The target is a C-type lectin domain-containing protein from Characiphysae, and the binder is a 90-residue minibinder.

Target sequence: SPFNFNSYSTYNKKKNTEPYILVEEKKSWHDAQRHCRLHHRDLTSVRNKSERKQIEHAVKILHFSRLWIGLFNESWEWSDKSNASFRYWESSQPDNQENNENCATVHTVDQGYWHDENCKKTHPFICHEGEFYSI
Starting binder, the first parent: MTYTEVQFMLVHNPRASKLRKLYRKAARRALRKYQKGEISSTQLNEEVEGYAKEAKKQAKKQGKDNPEAYVKATRSYIKSLIISMTVAEN

Folding the sequences together gives this model.
């Protein structure tokens, strides 16, 4: 049976077959980053128009409303240190009026535009997994 | 085991390869039916939930302390497969 959960007691060091890992447990942005760095690689970057469209499509069919992505800080840099300059802010975003909205979500209502949010709010999030995907 | 631990094992443990293959086939079939207009996104999510319910049943049968972790991890893993398949098609 493929459902033999007892066989899961031993970890293998390195097998990476999925580029994106959805974590449905709601965490603050920094806790989500720590989770991704500990168990996977990092919070996902969205590097170009194609990636944005495909992520939006997938999360829309899966019925998520808001998910953390790896964009943060006053400089709006990627957690994984990607140098991608692609951005997809909703109109009037980021507005950071209170200096406490320095983390970004994908907001999946309709078009997947990005919103700045208080980093302490909790959301599910997407990690990306290993460098093999980026080729 | 916690949700995080079960999900990590589903992603990385080579001994889960048959289960990963089962879930990949399920995810691809559901995604293709959705893309063809044969099922709604609600029906797609119901198919995913069916696999999560089966994982709960098996975890209970095997005496696991936290069967709900297997529900959540299975659901999230199949959803991760759908995301990855959608991106990979480009």
């Amino acid at each position: 049976s493929p459902f033999n959960f007892n066989s899961y007691s031993t970890y293998n060091k390195k097998k990476n077959t999925e580029p994106y890992i959805l974590v449905e447990e709601k965490k603050s942005w920094h806790d989500a980053q720590r989770h991704c760095r500990l168990h996977h690689r990092d919070l996902t970057s969205v590097r170009n128009k194609s990636e944005r469209k495909q992520i939006e499509h997938a999360v829309k069919i899966l019925h998520f409303s808001r998910l953390w992505i790896g964009l943060f800080n006053e400089s709006w840099e990627w957690s994984d240190k990607s140098n991608a300059s692609f951005r997809y802010w909703e109109s009037s975003q980021p507005d950071n009026q209170e200096n406490n909205e320095n983390c970004a979500t994908v907001h999946t209502v309709d078009q997947g535009y990005w919103h700045d949010e208080n980093c302490k709010k909790t959301h599910p999030f997407i990690c990306h997994e290993g460098e093999f995907y980026s080729i | 085991m916690t949700y995080t631990e079960v999900q990590f094992m589903l992603v990385h443990n080579p001994r889960a390869s048959k289960l990963r293959k089962l879930y990949r086939k399920a995810a691809r079939r559901a995604l293709r039916k959705y893309q063809k207009g044969e099922i709604s996104s609600t029906q797609l999510n119901e198919e995913v939930e069916g696999y999560a319910k089966e994982a709960k049943k098996q975890a209970k049968k095997q005496g696991k302390d936290n069967p709900e972790a297997y529900v959540k991890a299975t659901r999230s893993y199949i959803k991760s497969l759908i995301i990855s398949m959608t991106v990979a098609e480009n």

Every structure and effect described here was computed, by comparing how a structure prediction model scored the interfaces, and none was measured in the laboratory.

The first candidate carried S80I, in helix 4 of the binder. In the parent, S80 sat against target I21, and its side chain hydrogen-bonded to the backbone of target L22. The predicted effect was strongly negative, and the parent stayed. The model no longer placed the binder with confidence, so no new contacts can be read. A likely reason is that isoleucine is bulkier than serine and its side chain cannot hydrogen-bond.

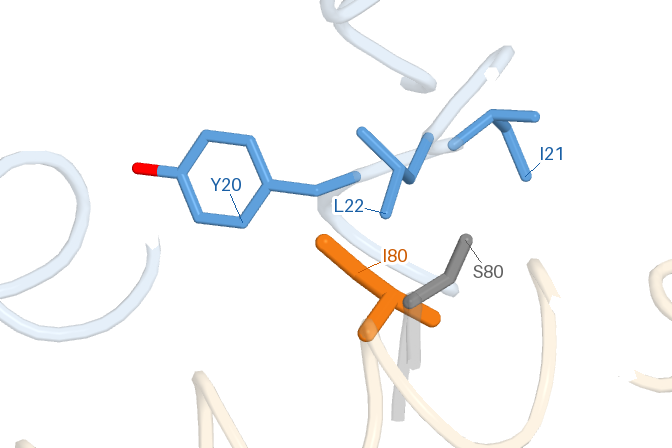
S80I with target residues Y20, I21 and L22; the old side chain is gray, the new one orange and the target's residues blue. Each close-up shows one of several predicted models, with close polar atoms joined by dashes; the text counts only contacts that most of the models share.

The next candidate joined Q7T + K79M. Q7, in helix 1, used its side chain to hydrogen-bond to the backbone of target L22. K79, in helix 4, lay against target L22, L62 and F64 and formed a salt bridge with target E24. The pair was predicted to bind far more weakly, so the parent was kept. The binding pose was again too uncertain to interpret. Methionine has no charge with which to answer E24, which probably hurt, but the two mutations were not separated.

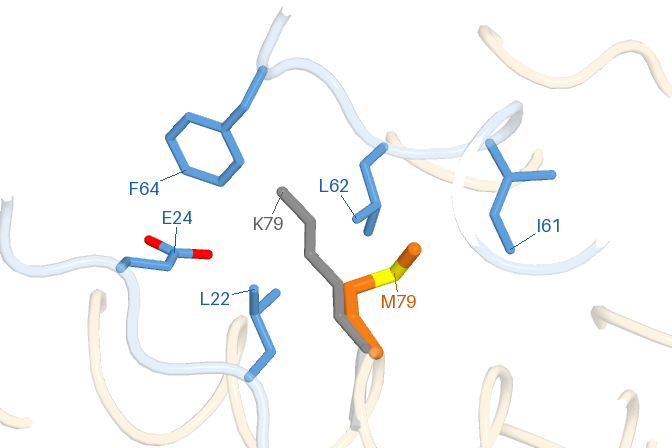
K79M with target residues L22, E24, I61, L62 and F64.

M85F + T86I came next, neighbors near the end of helix 4. M85 had no lasting contact with the target, while T86 touched target Q54, H57 and A58. By the score this candidate was superior, and it became the new parent. I86 kept all three neighbors, added target I61, and gained a hydrogen bond from its own backbone to Q54. F85 still had no steady contact. Binder N45 also came to rest on target L62. The larger, greasier I86 probably suited this patch, though the contribution of F85 remains unknown.

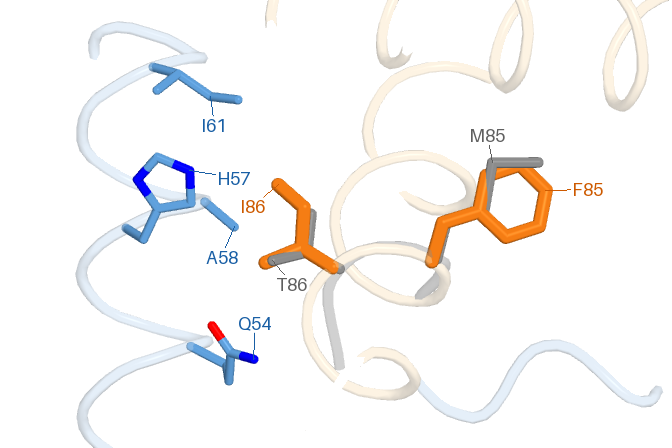
T86I and M85F with target residues Q54, H57, A58 and I61.

The following candidate combined K64H + S80E. K64, in a loop, lay on target F5 and hydrogen-bonded to target N6; S80 still had its contacts with target I21 and the backbone of L22. Predicted affinity was much lower, and the parent was unchanged. No trustworthy pose came back. One plausible cause is the larger, charged glutamate beside the hydrophobic I21, but K64H may have contributed.

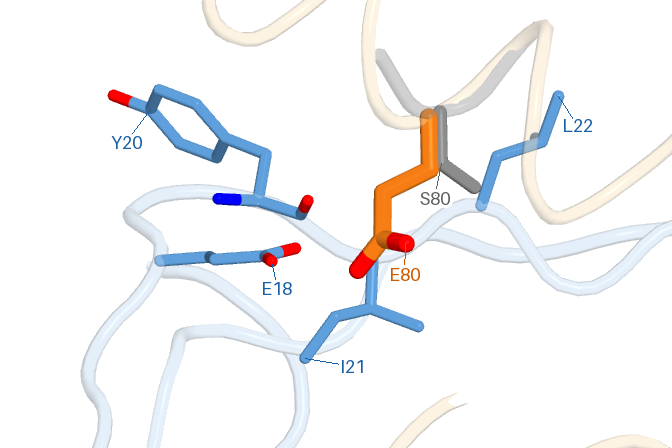
S80E with target residues E18, Y20, I21 and L22.

T42D was tried alone, in helix 3. T42 made only marginal contact with target H63. The computed effect was neutral, and the parent stayed. D42 remained just as marginal to H63, while binder P14 gained a contact with target Y11. A side chain this loosely engaged probably has little influence on the score.

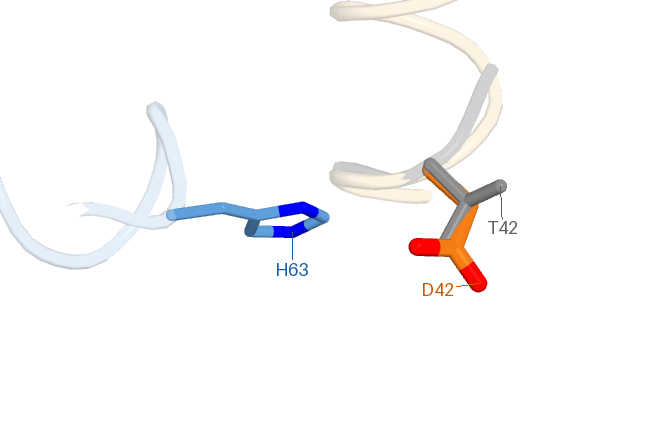
T42D with target residue H63.

Another single mutation, M1L, changed the first residue of the binder, which merely grazed target Y11. The score was essentially level, so the parent was retained. L1 had no steady contact with the target, and there was little to lose at this spot.

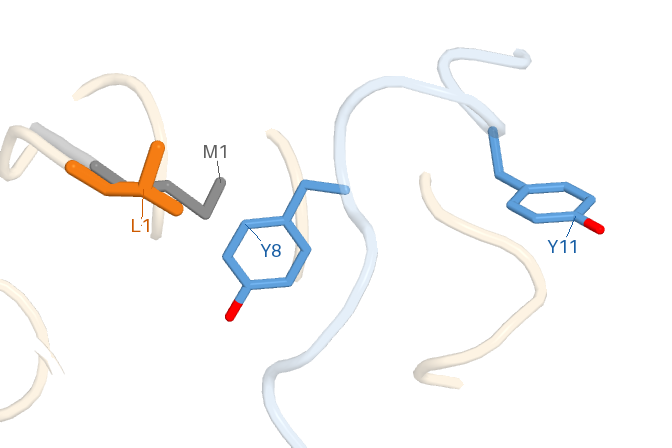
M1L with target residues Y8 and Y11.

Y3F addressed helix 1. Y3 rested on target V23 and E25, and its side chain hydrogen-bonded to the backbone of target E24. The mutation was computed to be unfavorable, and the parent stayed. F3 kept V23 and E25 but lost the hydrogen bond. Elsewhere, binder N90 gained contact with target Q54, and binder S76 no longer lay against E24. Since phenylalanine is tyrosine without its hydroxyl, the missing hydrogen bond is the likeliest reason.

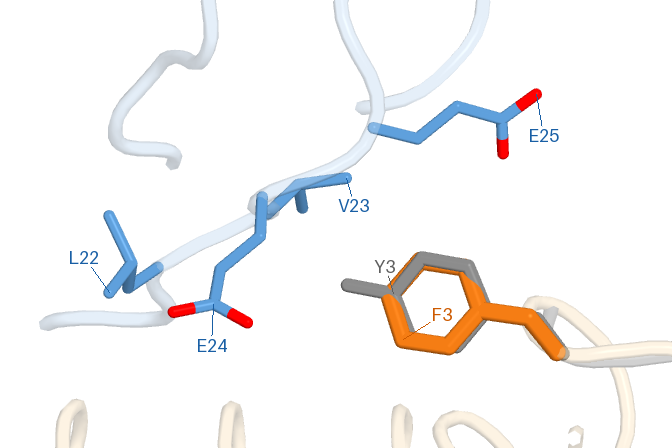
Y3F with target residues L22, V23, E24 and E25.

Then came L31I + K79Y. L31, in helix 2, was only lightly in touch with target I61; K79 held its salt bridge with target E24 and its contacts with L22, L62 and F64. This candidate was far inferior by the score and was not carried forward. Y79 kept L22 and L62 and added I61, but lost F64 and the salt bridge. I31 had no steady contact. Around them, binder Y3, T4 and I82 gained contacts with target E24, E25 and I61 respectively, while binder F8, S41 and N45 lost theirs with Y11, H63 and L62. Aromatic bulk apparently did not replace the positive charge facing E24, although L31I was present too.

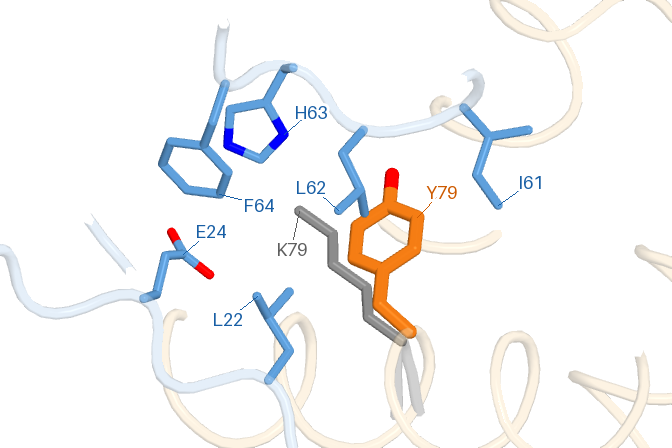
K79Y with target residues L22, E24, I61, L62, H63 and F64.

Y3W + Y70L followed. Y3 had the contacts already described, with target V23, E25 and the backbone of E24; Y70, in helix 4, lay on target F5. Predicted affinity was about unchanged, and the parent remained. The binder shifted on the target. W3 still covered V23 and E25 and now hydrogen-bonded to E25, whereas L70 lost F5. Binder T4 and F8 also let go of target H39 and Y11. Tryptophan may be tolerated because it is aromatic and can still hydrogen-bond, though the pair cannot show what each mutation did.

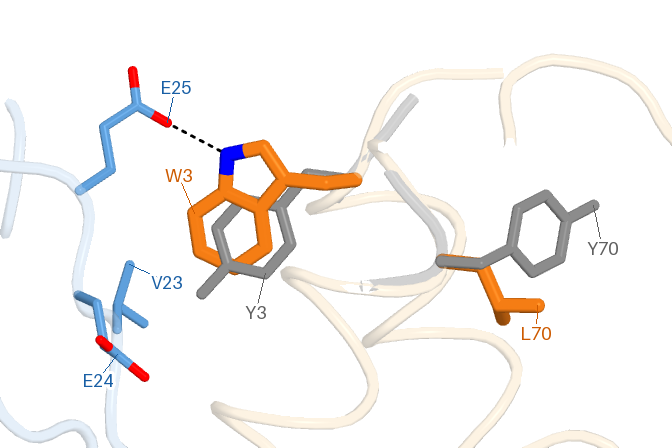
Y3W and Y70L, with the old binder laid onto the new pose, and target residues V23, E24 and E25.

H12Y + K79E was the next pair. H12, in helix 1, hydrogen-bonded through its side chain to the backbone of target H39, and K79 paired with target E24. The candidate was predicted to bind far more weakly, leaving the parent in place. The model gave no dependable pose. Glutamate would put a negative charge where a positive one had faced E24, a probable source of repulsion, but H12Y cannot be cleared.

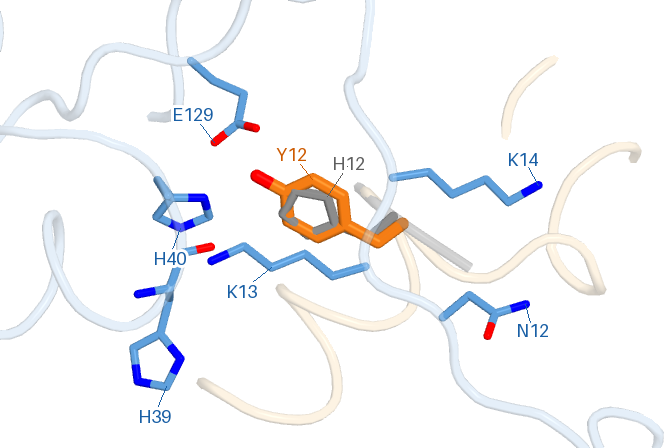
H12Y, laid onto the earlier design's pose, with target residues N12, K13, K14, H39, H40 and E129.

F8D was made alone, in helix 1. F8 lay against target Y11 and H39. The predicted effect was positive, and this candidate became the parent. D8 hydrogen-bonded to Y11 and formed a salt bridge with target K13. Nearby, binder H12 moved onto K13 and gave up its hydrogen bond to the H39 backbone, while binder P14 touched Y11. The opposite charges of D8 and K13 offer a reasonable explanation.

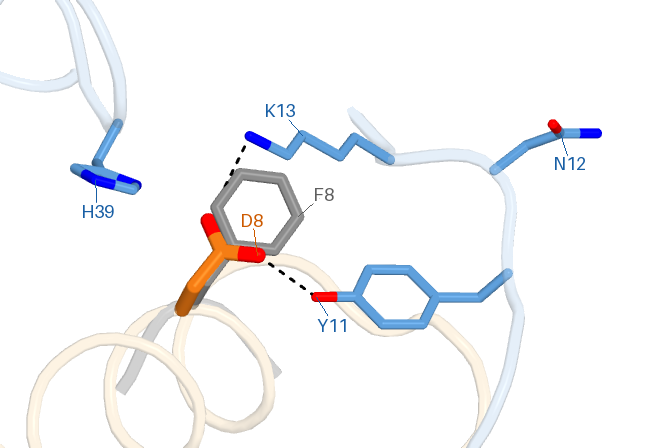
F8D with target residues Y11, N12, K13 and H39.

On this new parent, H12Y + R24M was tried. H12 now touched target K13 and E129, hydrogen-bonded to E129, and shared a backbone-to-backbone hydrogen bond with target K14. R24, in helix 2, formed a salt bridge with target E18. The pair was inferior by the score, and the parent stayed. Y12 actually gained contacts, adding target N16, H40 and the H39 backbone, but M24 only skimmed E18. Binder D8 traded Y11 for H39, R75 and I83 gained contacts with E24 and L22, and L44 and I86 lost theirs with I61 and Q54. The lost R24 charge may have cost more than Y12 gained.

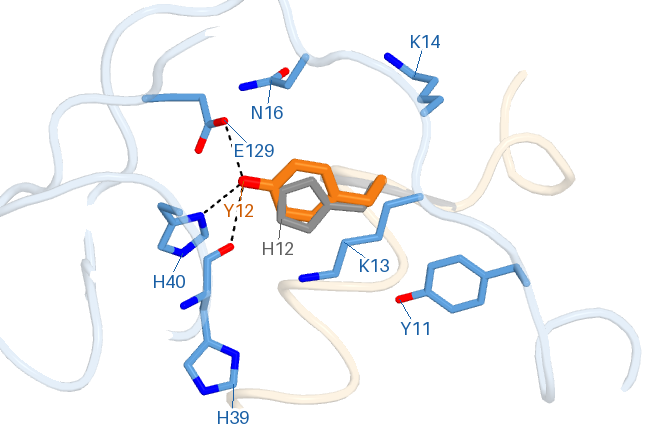
H12Y with target residues Y11, K13, K14, N16, H39, H40 and E129.

V11K changed a helix 1 residue that lay against target N16, I21 and E129. It was computed to be highly unfavorable, and the parent was kept. K11 stayed on I21, reached target H40, and formed a salt bridge with E129. Yet binder Y3 lost the E24 backbone and E25, H12 lost its hydrogen bond to E129, and R75 formed a salt bridge with E24. A charged side chain probably suits the hydrophobic I21 less well than valine, and the new salt bridge did not compensate.

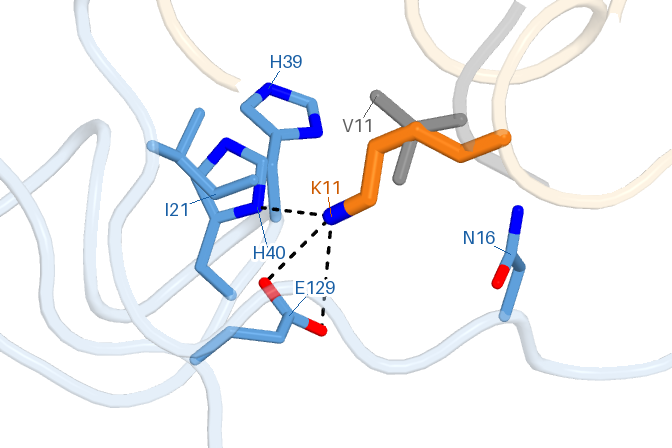
V11K with target residues N16, I21, H39, H40 and E129.

Q58S + N90D paired a helix 3 residue with the binder's last one. Q58 lay on target F3, and N90 hydrogen-bonded to target S50. The predicted effect was close to nil, so the parent stayed. S58 lost F3, D90 exchanged S50 for contact with target Q54, and binder L19 lost target P2. These contacts were perhaps worth little, or the two effects offset each other.

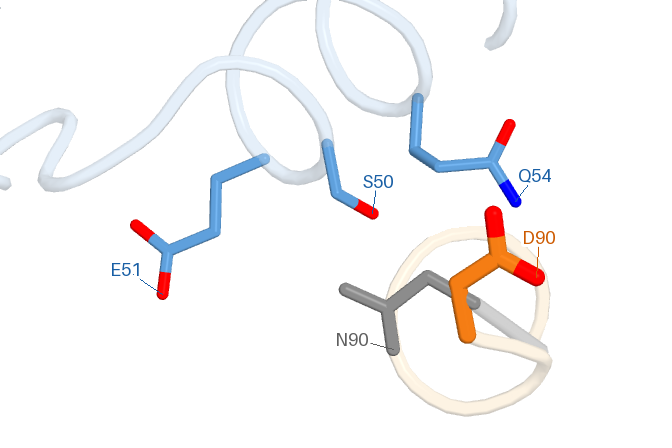
N90D with target residues S50, E51 and Q54.

Y3F returned in company, as Y3F + P14L. In this parent Y3 touched target E25 and hydrogen-bonded to the backbone of E24; P14, in a loop, lay on target Y11 and K14. The candidate was predicted to bind more weakly and was dropped. F3 touched V23 and E25 without the hydrogen bond. L14 made a backbone-to-backbone hydrogen bond with target N12 and lay on N12, K13 and K14. Binder R75 gained a salt bridge with E24, while D8 lost K13 and I86 lost its backbone bond to Q54. The result agrees with Y3F alone, though P14L may have played a part.

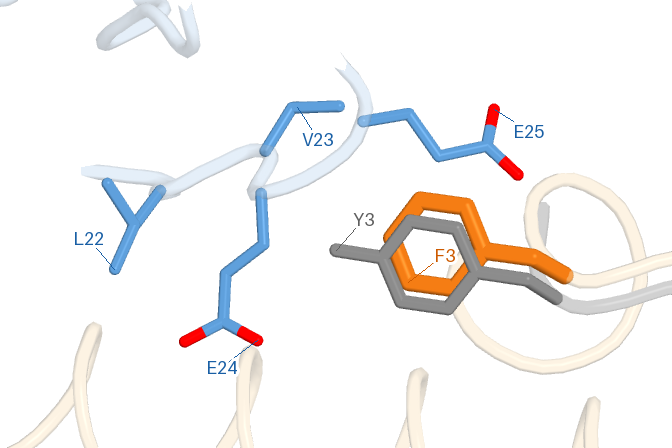
Y3F with target residues L22, V23, E24 and E25.

V87L altered helix 4, where V87 lay against target Y20, Q54 and I55. By the score it was inferior, and the parent was unchanged. L87 kept all three contacts and added target E51, so the contacts do not explain the loss.

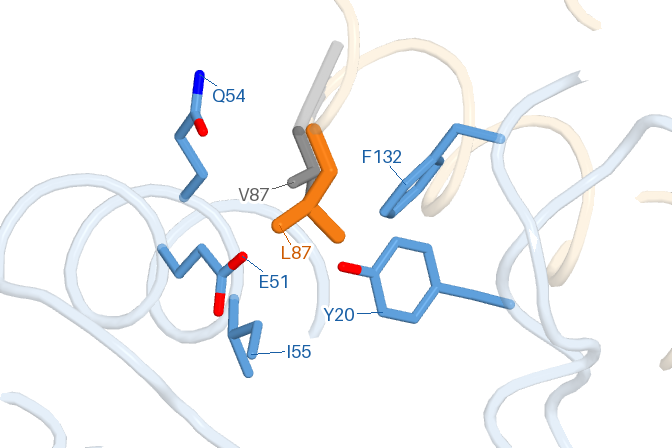
V87L with target residues Y20, E51, Q54, I55 and F132.

Y3L + S84L came next. Y3 was anchored as before at target E24 and E25; S84, in helix 4, touched target P19 and used its side chain to hydrogen-bond to the backbone of target Y20. Predicted affinity was far lower, and the parent stayed. L3 had no steady contact, and L84 kept only P19. Binder Y77 gained contact with E18, but Q7 and I86 lost hydrogen bonds to L22 and Q54. Leucine's side chain cannot hydrogen-bond, which would have cost both sites, in shares that cannot be told apart.

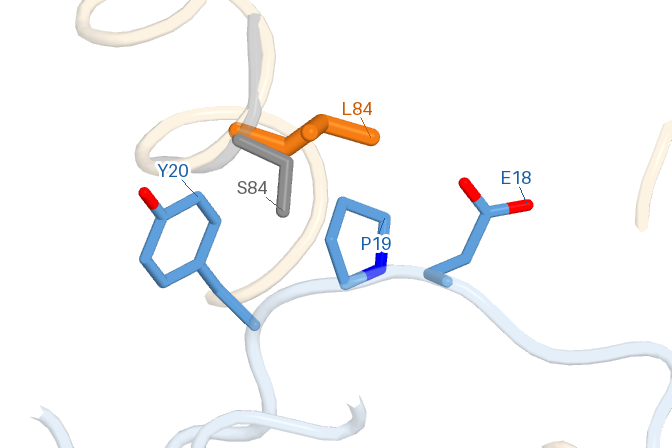
S84L with target residues E18, P19 and Y20.

Q7L + K64F returned to two earlier positions. Q7 lay on target I21 and hydrogen-bonded to the backbone of L22; K64 lay on target F5. This candidate was predicted to bind more tightly, and it became the parent. The pose shifted. L7 kept I21 but not the hydrogen bond, and F64 had no steady contact. Binder I83 gained L22, while D8 lost both Y11 and K13, and M9 lost target Y8. Leucine's match with the hydrophobic I21 may have outweighed the lost hydrogen bond, but K64F and the shift could also have mattered.

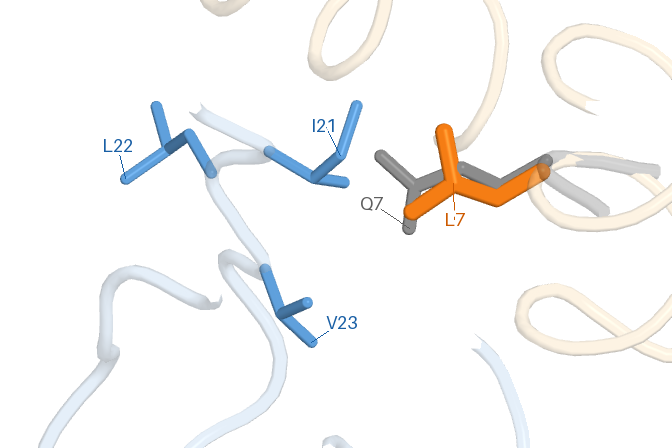
Q7L with target residues I21, L22 and V23.

That candidate was the overall best, and by the score it was far superior to the starting binder. It carried Q7L, F8D, K64F, M85F and T86I.

Final binder: MTYTEVLDMLVHNPRASKLRKLYRKAARRALRKYQKGEISSTQLNEEVEGYAKEAKKQAKKQGFDNPEAYVKATRSYIKSLIISFIVAEN

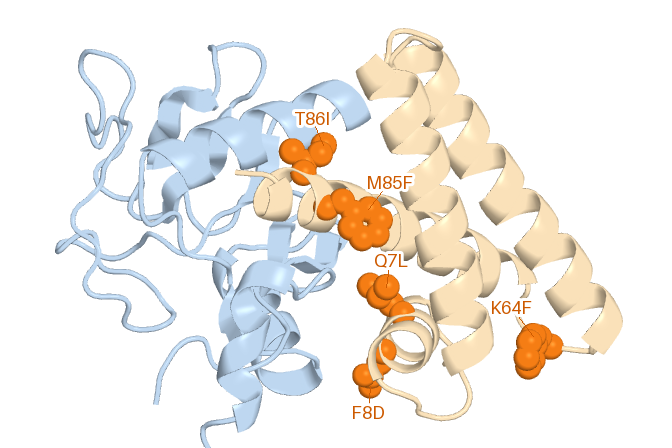
The whole final complex, with the target pale blue, the binder pale orange, and the side chains that differ from the start as orange spheres.

The predictions favor a binder whose helix 4 lies along target residues 18 to 24 and the nearby helical patch from Q54 to L62. There, position 80 wants a small polar side chain that reaches the L22 backbone: S80I failed badly alone, and S80E did so in a pair. S84 appears to play a similar role at Y20, on the evidence of one pair. Position 79 seems to need lysine's positive charge facing E24, since methionine, tyrosine and glutamate all came with large losses, though always beside another mutation. R24 may serve E18 in the same way. Position 86 seems to welcome a hydrophobic side chain, and valine is favored over leucine at 87.

On helix 1, position 3 favors an aromatic side chain that can also hydrogen-bond; phenylalanine fell short alone and in a pair, while tryptophan held level in a pair. Position 11 should stay hydrophobic against I21, and leucine at 7 may help there too. Aspartate at 8 was favorable when introduced, but its listed contacts were gone in the final pose, so its lasting role is uncertain. Positions 1 and 42 tolerated the single changes tried. The main things to avoid are bulk or charge at position 80, lysine at 11, and removing a charge or hydrogen bond from the central contacts without something to replace it.